Designing a nanobody against ribosomal-protein-alanine acetyltransferase

A tryptophan in a loop, followed by two prolines, marks this site on ribosomal-protein-alanine acetyltransferase from the Terrabacteria group. All structures and outcomes here come from computation, not from experiment.

Target: MNYPIAALPQLETDRIILREISQDDALGMFNYAKRENVGPKAGWPPHEQIEQTSEIIKNMQESMLTETNIGVWAIVHKDDQKMIGTVGLHRLDQKKECVELGYVLSPDYCGQGLMKEACTTLIRWCFEDLQLYRLECGHFEFNTQSKRVIEKLGFRFEGISRKKVVLLDGSRCDLYNYSILKPEYNSKKLPW

Starting nanobody: QVQLVESGGGLVQPGGRLRLSCAASGFYMSMAIMQWYRQSPGTERELVAAIDPNGGSTDYGDSVKGRFTISRDNAKTTVYLEMNSLKPEDTATYYCSAEIMFMEYWGRGTQVTVSS

Modelled complex:
Amino acid sequence: MNYPIAALPQLETDRIILREISQDDALGMFNYAKRENVGPKAGWPPHEQIEQTSEIIKNMQESMLTETNIGVWAIVHKDDQKMIGTVGLHRLDQKKECVELGYVLSPDYCGQGLMKEACTTLIRWCFEDLQLYRLECGHFEFNTQSKRVIEKLGFRFEGISRKKVVLLDGSRCDLYNYSILKPEYNSKKLPW
Amino acid sequence: QVQLVESGGGLVQPGGRLRLSCAASGFYMSMAIMQWYRQSPGTERELVAAIDPNGGSTDYGDSVKGRFTISRDNAKTTVYLEMNSLKPEDTATYYCSAEIMFMEYWGRGTQVTVSS
Repeated sequence: MNYPIAALPQLETDRIILREISQDDALGMFNYAKRENVGPKAGWPPHEQIEQTSEIIKNMQESMLTETNIGVWAIVHKDDQKMIGTVGLHRLDQKKECVELGYVLSPDYCGQGLMKEACTTLIRWCFEDLQLYRLECGHFEFNTQSKRVIEKLGFRFEGISRKKVVLLDGSRCDLYNYSILKPEYNSKKLPW
Repeated sequence: QVQLVESGGGLVQPGGRLRLSCAASGFYMSMAIMQWYRQSPGTERELVAAIDPNGGSTDYGDSVKGRFTISRDNAKTTVYLEMNSLKPEDTATYYCSAEIMFMEYWGRGTQVTVSS
């Protein structure tokens, strides 16, 4: 794979821009991250104050482009000029040429195909420029919206990690595991 | 900067006990899932224990369940692993880990050696 790199690329689609997250994104992120129906579906608690959001953005910036982490893009809606979510590449294993895709979108922007639009441009960069071999993604058993996004992106189901996740309320759930491989991308088997 | 510093490792006899500590800084600990992993030479890291941000929920690897206890003190920004009934197979480097949203942070580890 072509790593390390000097900077995260800026990527653009019809409706959005993906750019490196910055401190100017703190308010936009806090506005969705404070909501009860956002983070818990992905295993993180609602933000309680904007200072927590600012500190998390600082943590994201400090851990960008390391041996174990690639980084986080802000999703910017072009027409609204608004930061509306993130996509990120985490849990980098350079020997295996493997990384995990994570994402979140403001509930105000769900249901418009924006997450698929953001993820497809990032996946293209992963396989064409980064020369990744394996891209991973998953969802909690109850997160049917994430399941639909993952399937529309062309991820292949690999199996269930039974009761692997302990949720914030103490209950356990299954983790559903998926991947895309470089040969699958190169053979144009993806539905986009 | 996020820092995780483990301490409390050492040499102990089988059947013994140790308490590991992980001093955390550079993030809001109330926003983090805190974890202990271990790794022996030639193996992959394995999850030992995890504790949710509010401390109400815990998880353990099968080989340590009933013998190890994870706890956290958010006011002191510290995570603990109480290890009882230690066995030679518990010999490993133990790592503290923090997960904040999708971001993962690691300490440098502390060595635990269980031998006669």

Numbering runs sequentially along each chain, not by an antibody scheme. Every edit is in the binder, and each mutant is compared with the working design, the best so far.

What do Y28->F and M103->I do? In CDR1, Y28 lies against target helix residues Q52 and E55; in CDR3, M103 touches target M60. Prediction: binding is reduced. F28 keeps its partners and I103 adds target S63, but binder F102 loses target Y103. Neither edit can be singled out.

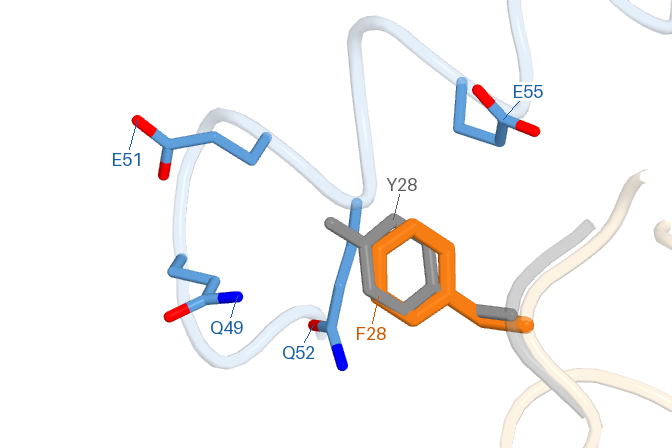
Y28->F near target Q52 and E55, with the old side chain gray, the new one orange and target residues blue. Only one of the repeated predictions is pictured each time, with dashes for its possible hydrogen bonds; the text goes by what most predictions agree on, which may be fewer bonds.

What about I100->V with E104->T, both in CDR3? I100 rests on target I56, and E104 forms a salt bridge with target R91. Prediction: affinity falls sharply. V100 has no steady contact and T104 only grazes R91. Losing a hydrophobic contact and a charge pair together probably accounts for the drop.

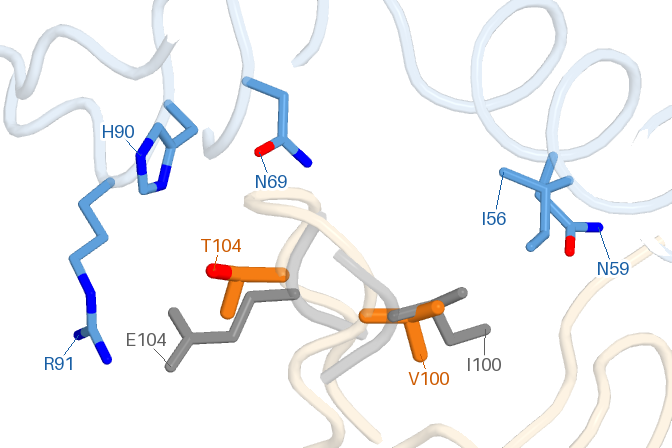
I100->V and E104->T near target I56, N69 and R91.

How do D52->F and E99->L fare? In CDR2, D52 just brushes target L167 and L168; in CDR3, E99 pairs with target R91. Prediction: binding is improved, and this becomes the working design. F52 meets target V166, while L99 gives up the salt bridge. A nonpolar side chain plausibly suits this hydrophobic stretch better than a carboxylate, though the edits share the credit.

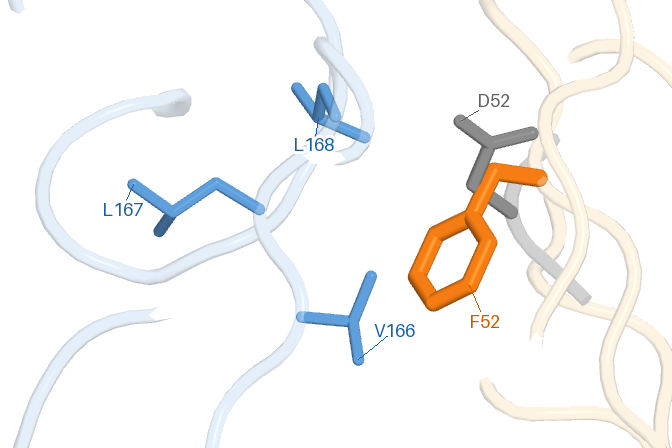
D52->F beside target V166, L167 and L168.

What follows from P53->V and I100->Y? P53 in CDR2 sits against target P45 and L168, and I100 against target I56. Prediction: the mutant scores far below the working design. No reliable pose emerges, so contacts cannot explain the result.

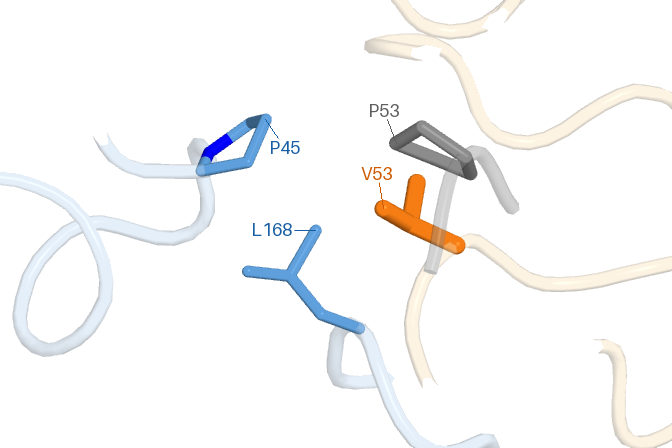
P53->V beside target P45 and L168.

What happens with M101->P and Y105->W in CDR3? M101 nestles among target W44, I56 and M60, while Y105 hydrogen-bonds to target S63 and the backbone of N59. Prediction: the effect is strongly negative. P101 retains only W44, W105 touches N59 without those hydrogen bonds, and I100 leaves target I56. Proline probably lacks the reach of methionine and may distort the loop.

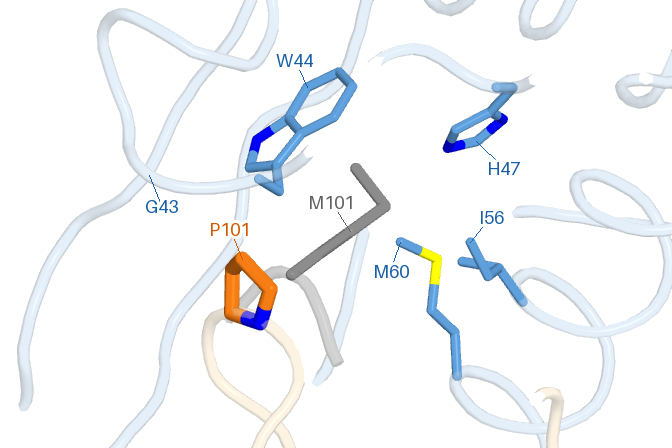
M101->P among target W44, I56 and M60.

How about N54->V with F102->H? N54 in CDR2 has no lasting contact; F102 in CDR3 lies on target strand residues H90 and G102. Prediction: the calculation heavily disfavors the pair. V54 gains target L168 and D169, including a backbone hydrogen bond, but H102 touches only target A42, and P53, D59 and I100 each lose a contact. The more polar ring may sit poorly here, with gains in CDR2 failing to compensate.

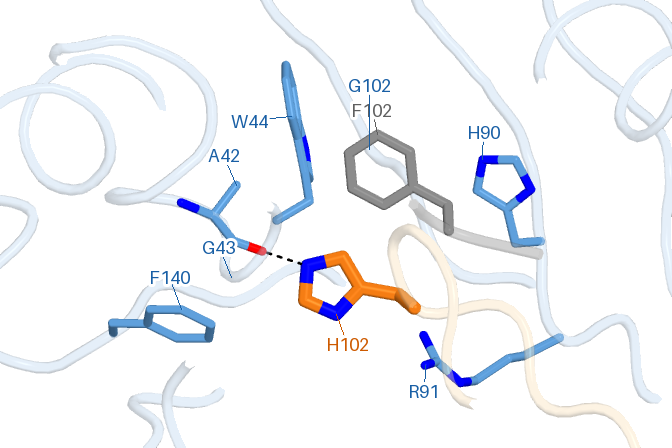
F102->H near target A42, H90 and G102.

What if G26->D accompanies P53->V? The backbone of G26 in CDR1 hydrogen-bonds to target N59, and P53 touches target P45 and L168. Prediction: binding is greatly reduced. These contacts all survive and so offer no explanation. Glycine and proline both have unusual backbone preferences, so loop shape may matter.

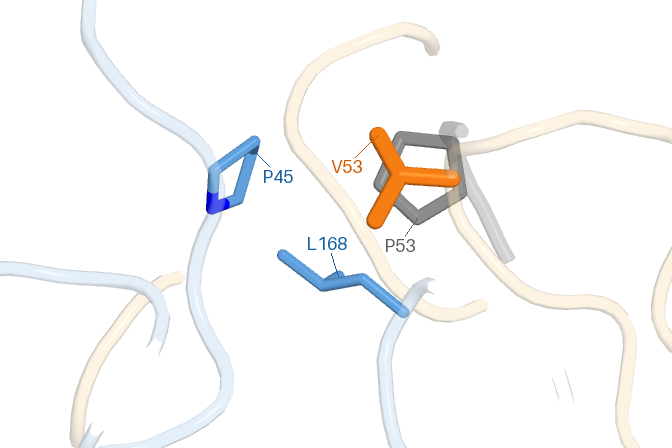
P53->V next to target P45 and L168.

What does Y28->F do alone? Y28 now rests along target E51, Q52 and E55. Prediction: binding is essentially unchanged, and the edit is not kept. F28 meets the same residues, and binder S30 gains a hydrogen bond to target Q52. The hydroxyl appears dispensable.

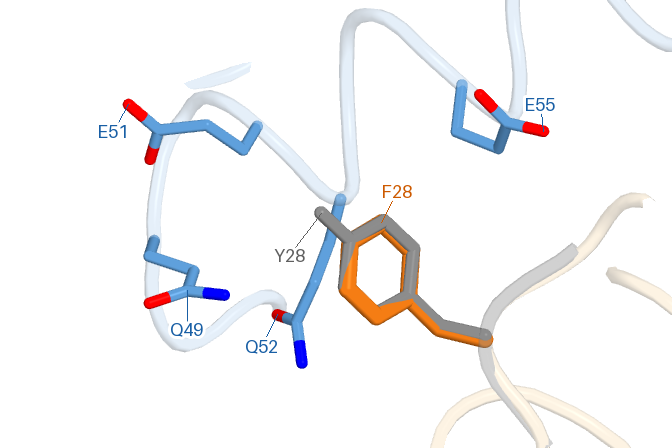
Y28->F along target E51, Q52 and E55.

And I100->V alone? I100 is in contact with target I56. Prediction: affinity falls. V100 still reaches I56, but with one carbon fewer it probably fills the space less well.

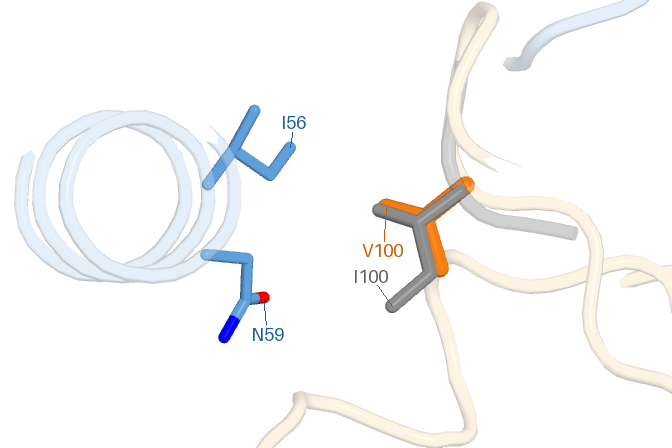
I100->V near target I56 and N59.

What comes of M103->I with E104->D? M103 touches target N59 and M60; E104 lies against target R91 and forms a salt bridge with it. Prediction: affinity rises, and both edits enter the working design. I103 contacts target M60 and H90, D104 preserves the bridge, and F102 picks up target A42. Shorter side chains may seat CDR3 more snugly. Since M103->I also appeared in a disfavored mutant, its value may depend on its neighbors.

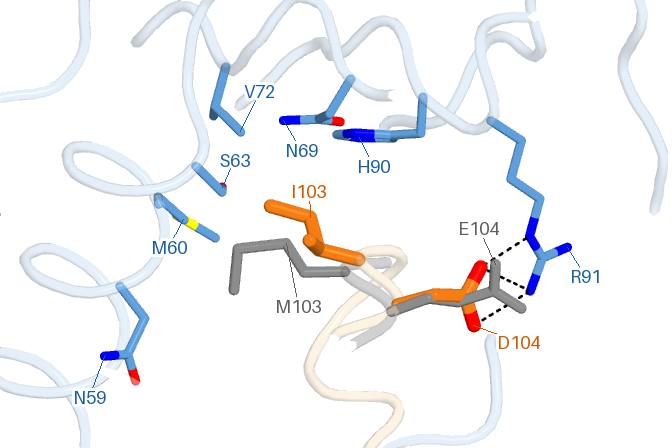
M103->I and E104->D near target M60, H90 and R91.

What do F102->I and Y105->S bring? F102 covers target A42, H90 and G102; Y105 contacts target N59 and S63, hydrogen-bonding to the N59 backbone. Prediction: the effect is large and negative. I102 holds only H90, S105 has no stable partner, and G26, M31 and I103 also lose contacts. The smaller side chains likely cannot cover what the rings did.

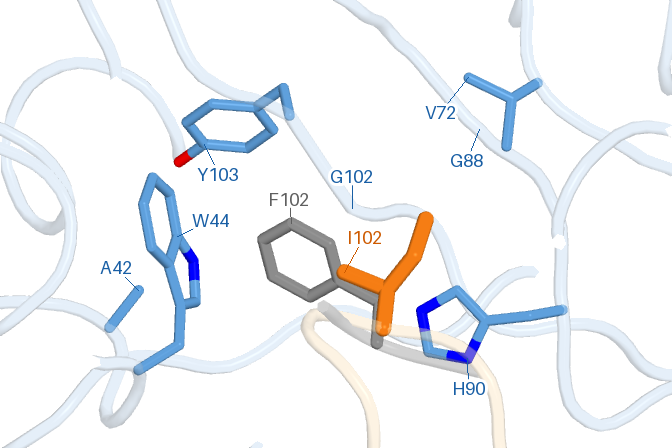
F102->I near target A42, H90 and G102.

How does F52->S fare with M101->F? F52 touches target V166, and M101 touches target W44, I56 and M60. Prediction: the pair scores far below the working design. S52 makes no steady contact, and both F101 and I100 miss I56. Serine offers little nonpolar surface, and a rigid ring may fit less well than flexible methionine; either could be responsible.

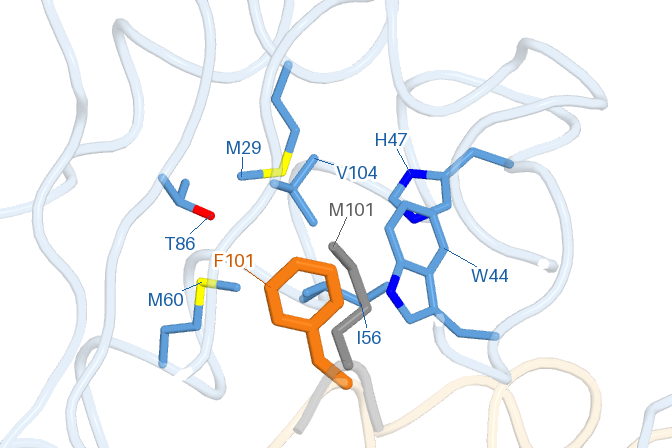
M101->F among target W44, I56 and M60.

What about D59->W and Y105->D? D59 in CDR2 touches target V166 and forms a salt bridge with target R172; Y105 lies against target N59 and S63. Prediction: affinity drops steeply. The complex has no dependable pose, so blaming the removed charge or ring is conjecture.

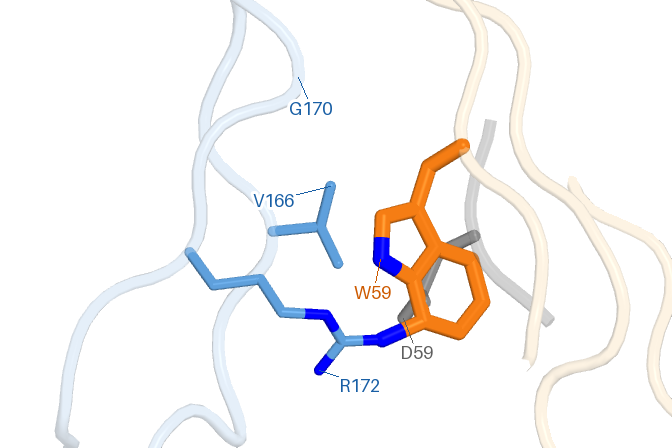
D59->W near target V166, G170 and R172.

What results from F27->S and F52->W? F27 in CDR1 skims target E55 and N59, and F52 rests on target V166. Prediction: the calculation strongly disfavors this mutant. Its placement is uncertain, leaving no contacts to interpret. F27 might support its own loop, or tryptophan might be too bulky.

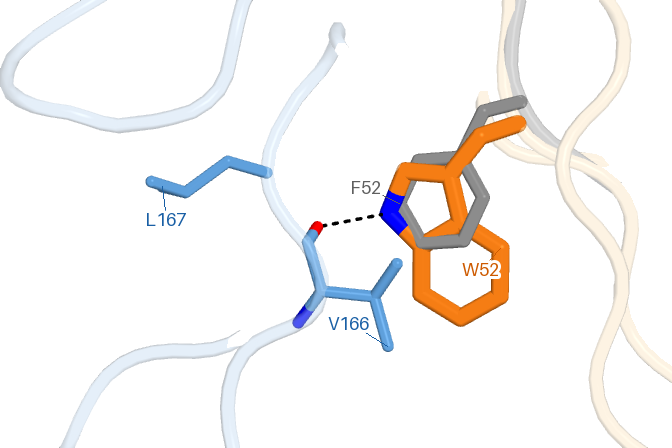
F52->W beside target V166 and L167.

What does F52->M do alone? The contact F52 makes is with target V166. Prediction: binding is improved, and the edit is kept. M52 meets target L168 instead, and binder S57 gains a hydrogen bond to the backbone of target G170. A flexible nonpolar chain probably lets CDR2 settle better against this loop.

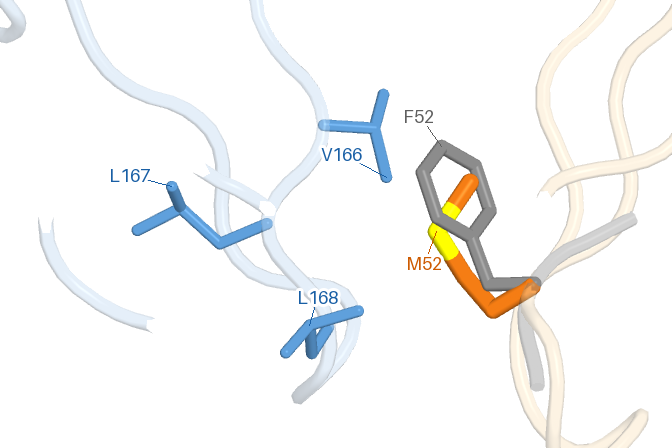
F52->M beside target V166, L167 and L168.

This mutant is the best overall. It carries D52->M, E99->L, M103->I and E104->D, and its predicted binding is much stronger than at the start, with a confidently modelled interface.

Final nanobody: QVQLVESGGGLVQPGGRLRLSCAASGFYMSMAIMQWYRQSPGTERELVAAIMPNGGSTDYGDSVKGRFTISRDNAKTTVYLEMNSLKPEDTATYYCSALIMFIDYWGRGTQVTVSS

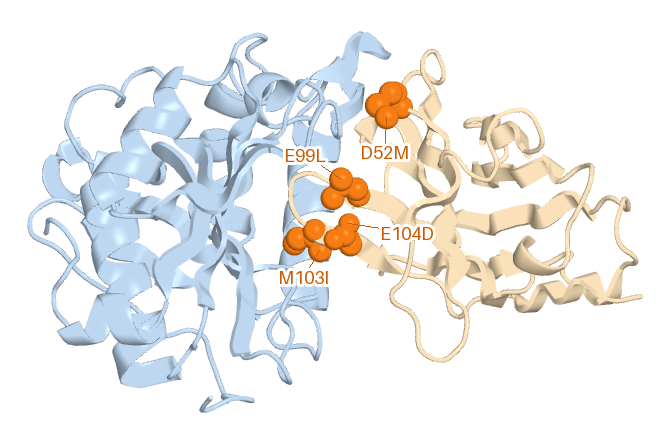
The final complex, target pale blue and binder pale orange, with side chains that differ from the start as orange spheres.

For this target, the predictions favor a hydrophobic CDR3: I100 on target I56, flexible M101 among target W44, I56 and M60, aromatic F102 over target H90 and G102, and I103, alongside D104, on target M60. They favor binder Y105 against target N59 and S63, and acidic D104 and D59 facing target R91 and R172. In CDR2, the preferred combination is M52 and P53 against target L168, while either tyrosine or phenylalanine serves at binder position 28.

The predictions argue against shortening I100 to valine. They also discourage replacing G26, F27, P53, D59, M101, F102 or Y105, removing the charge at 104, and placing serine or tryptophan at 52, although those warnings all rest on paired edits.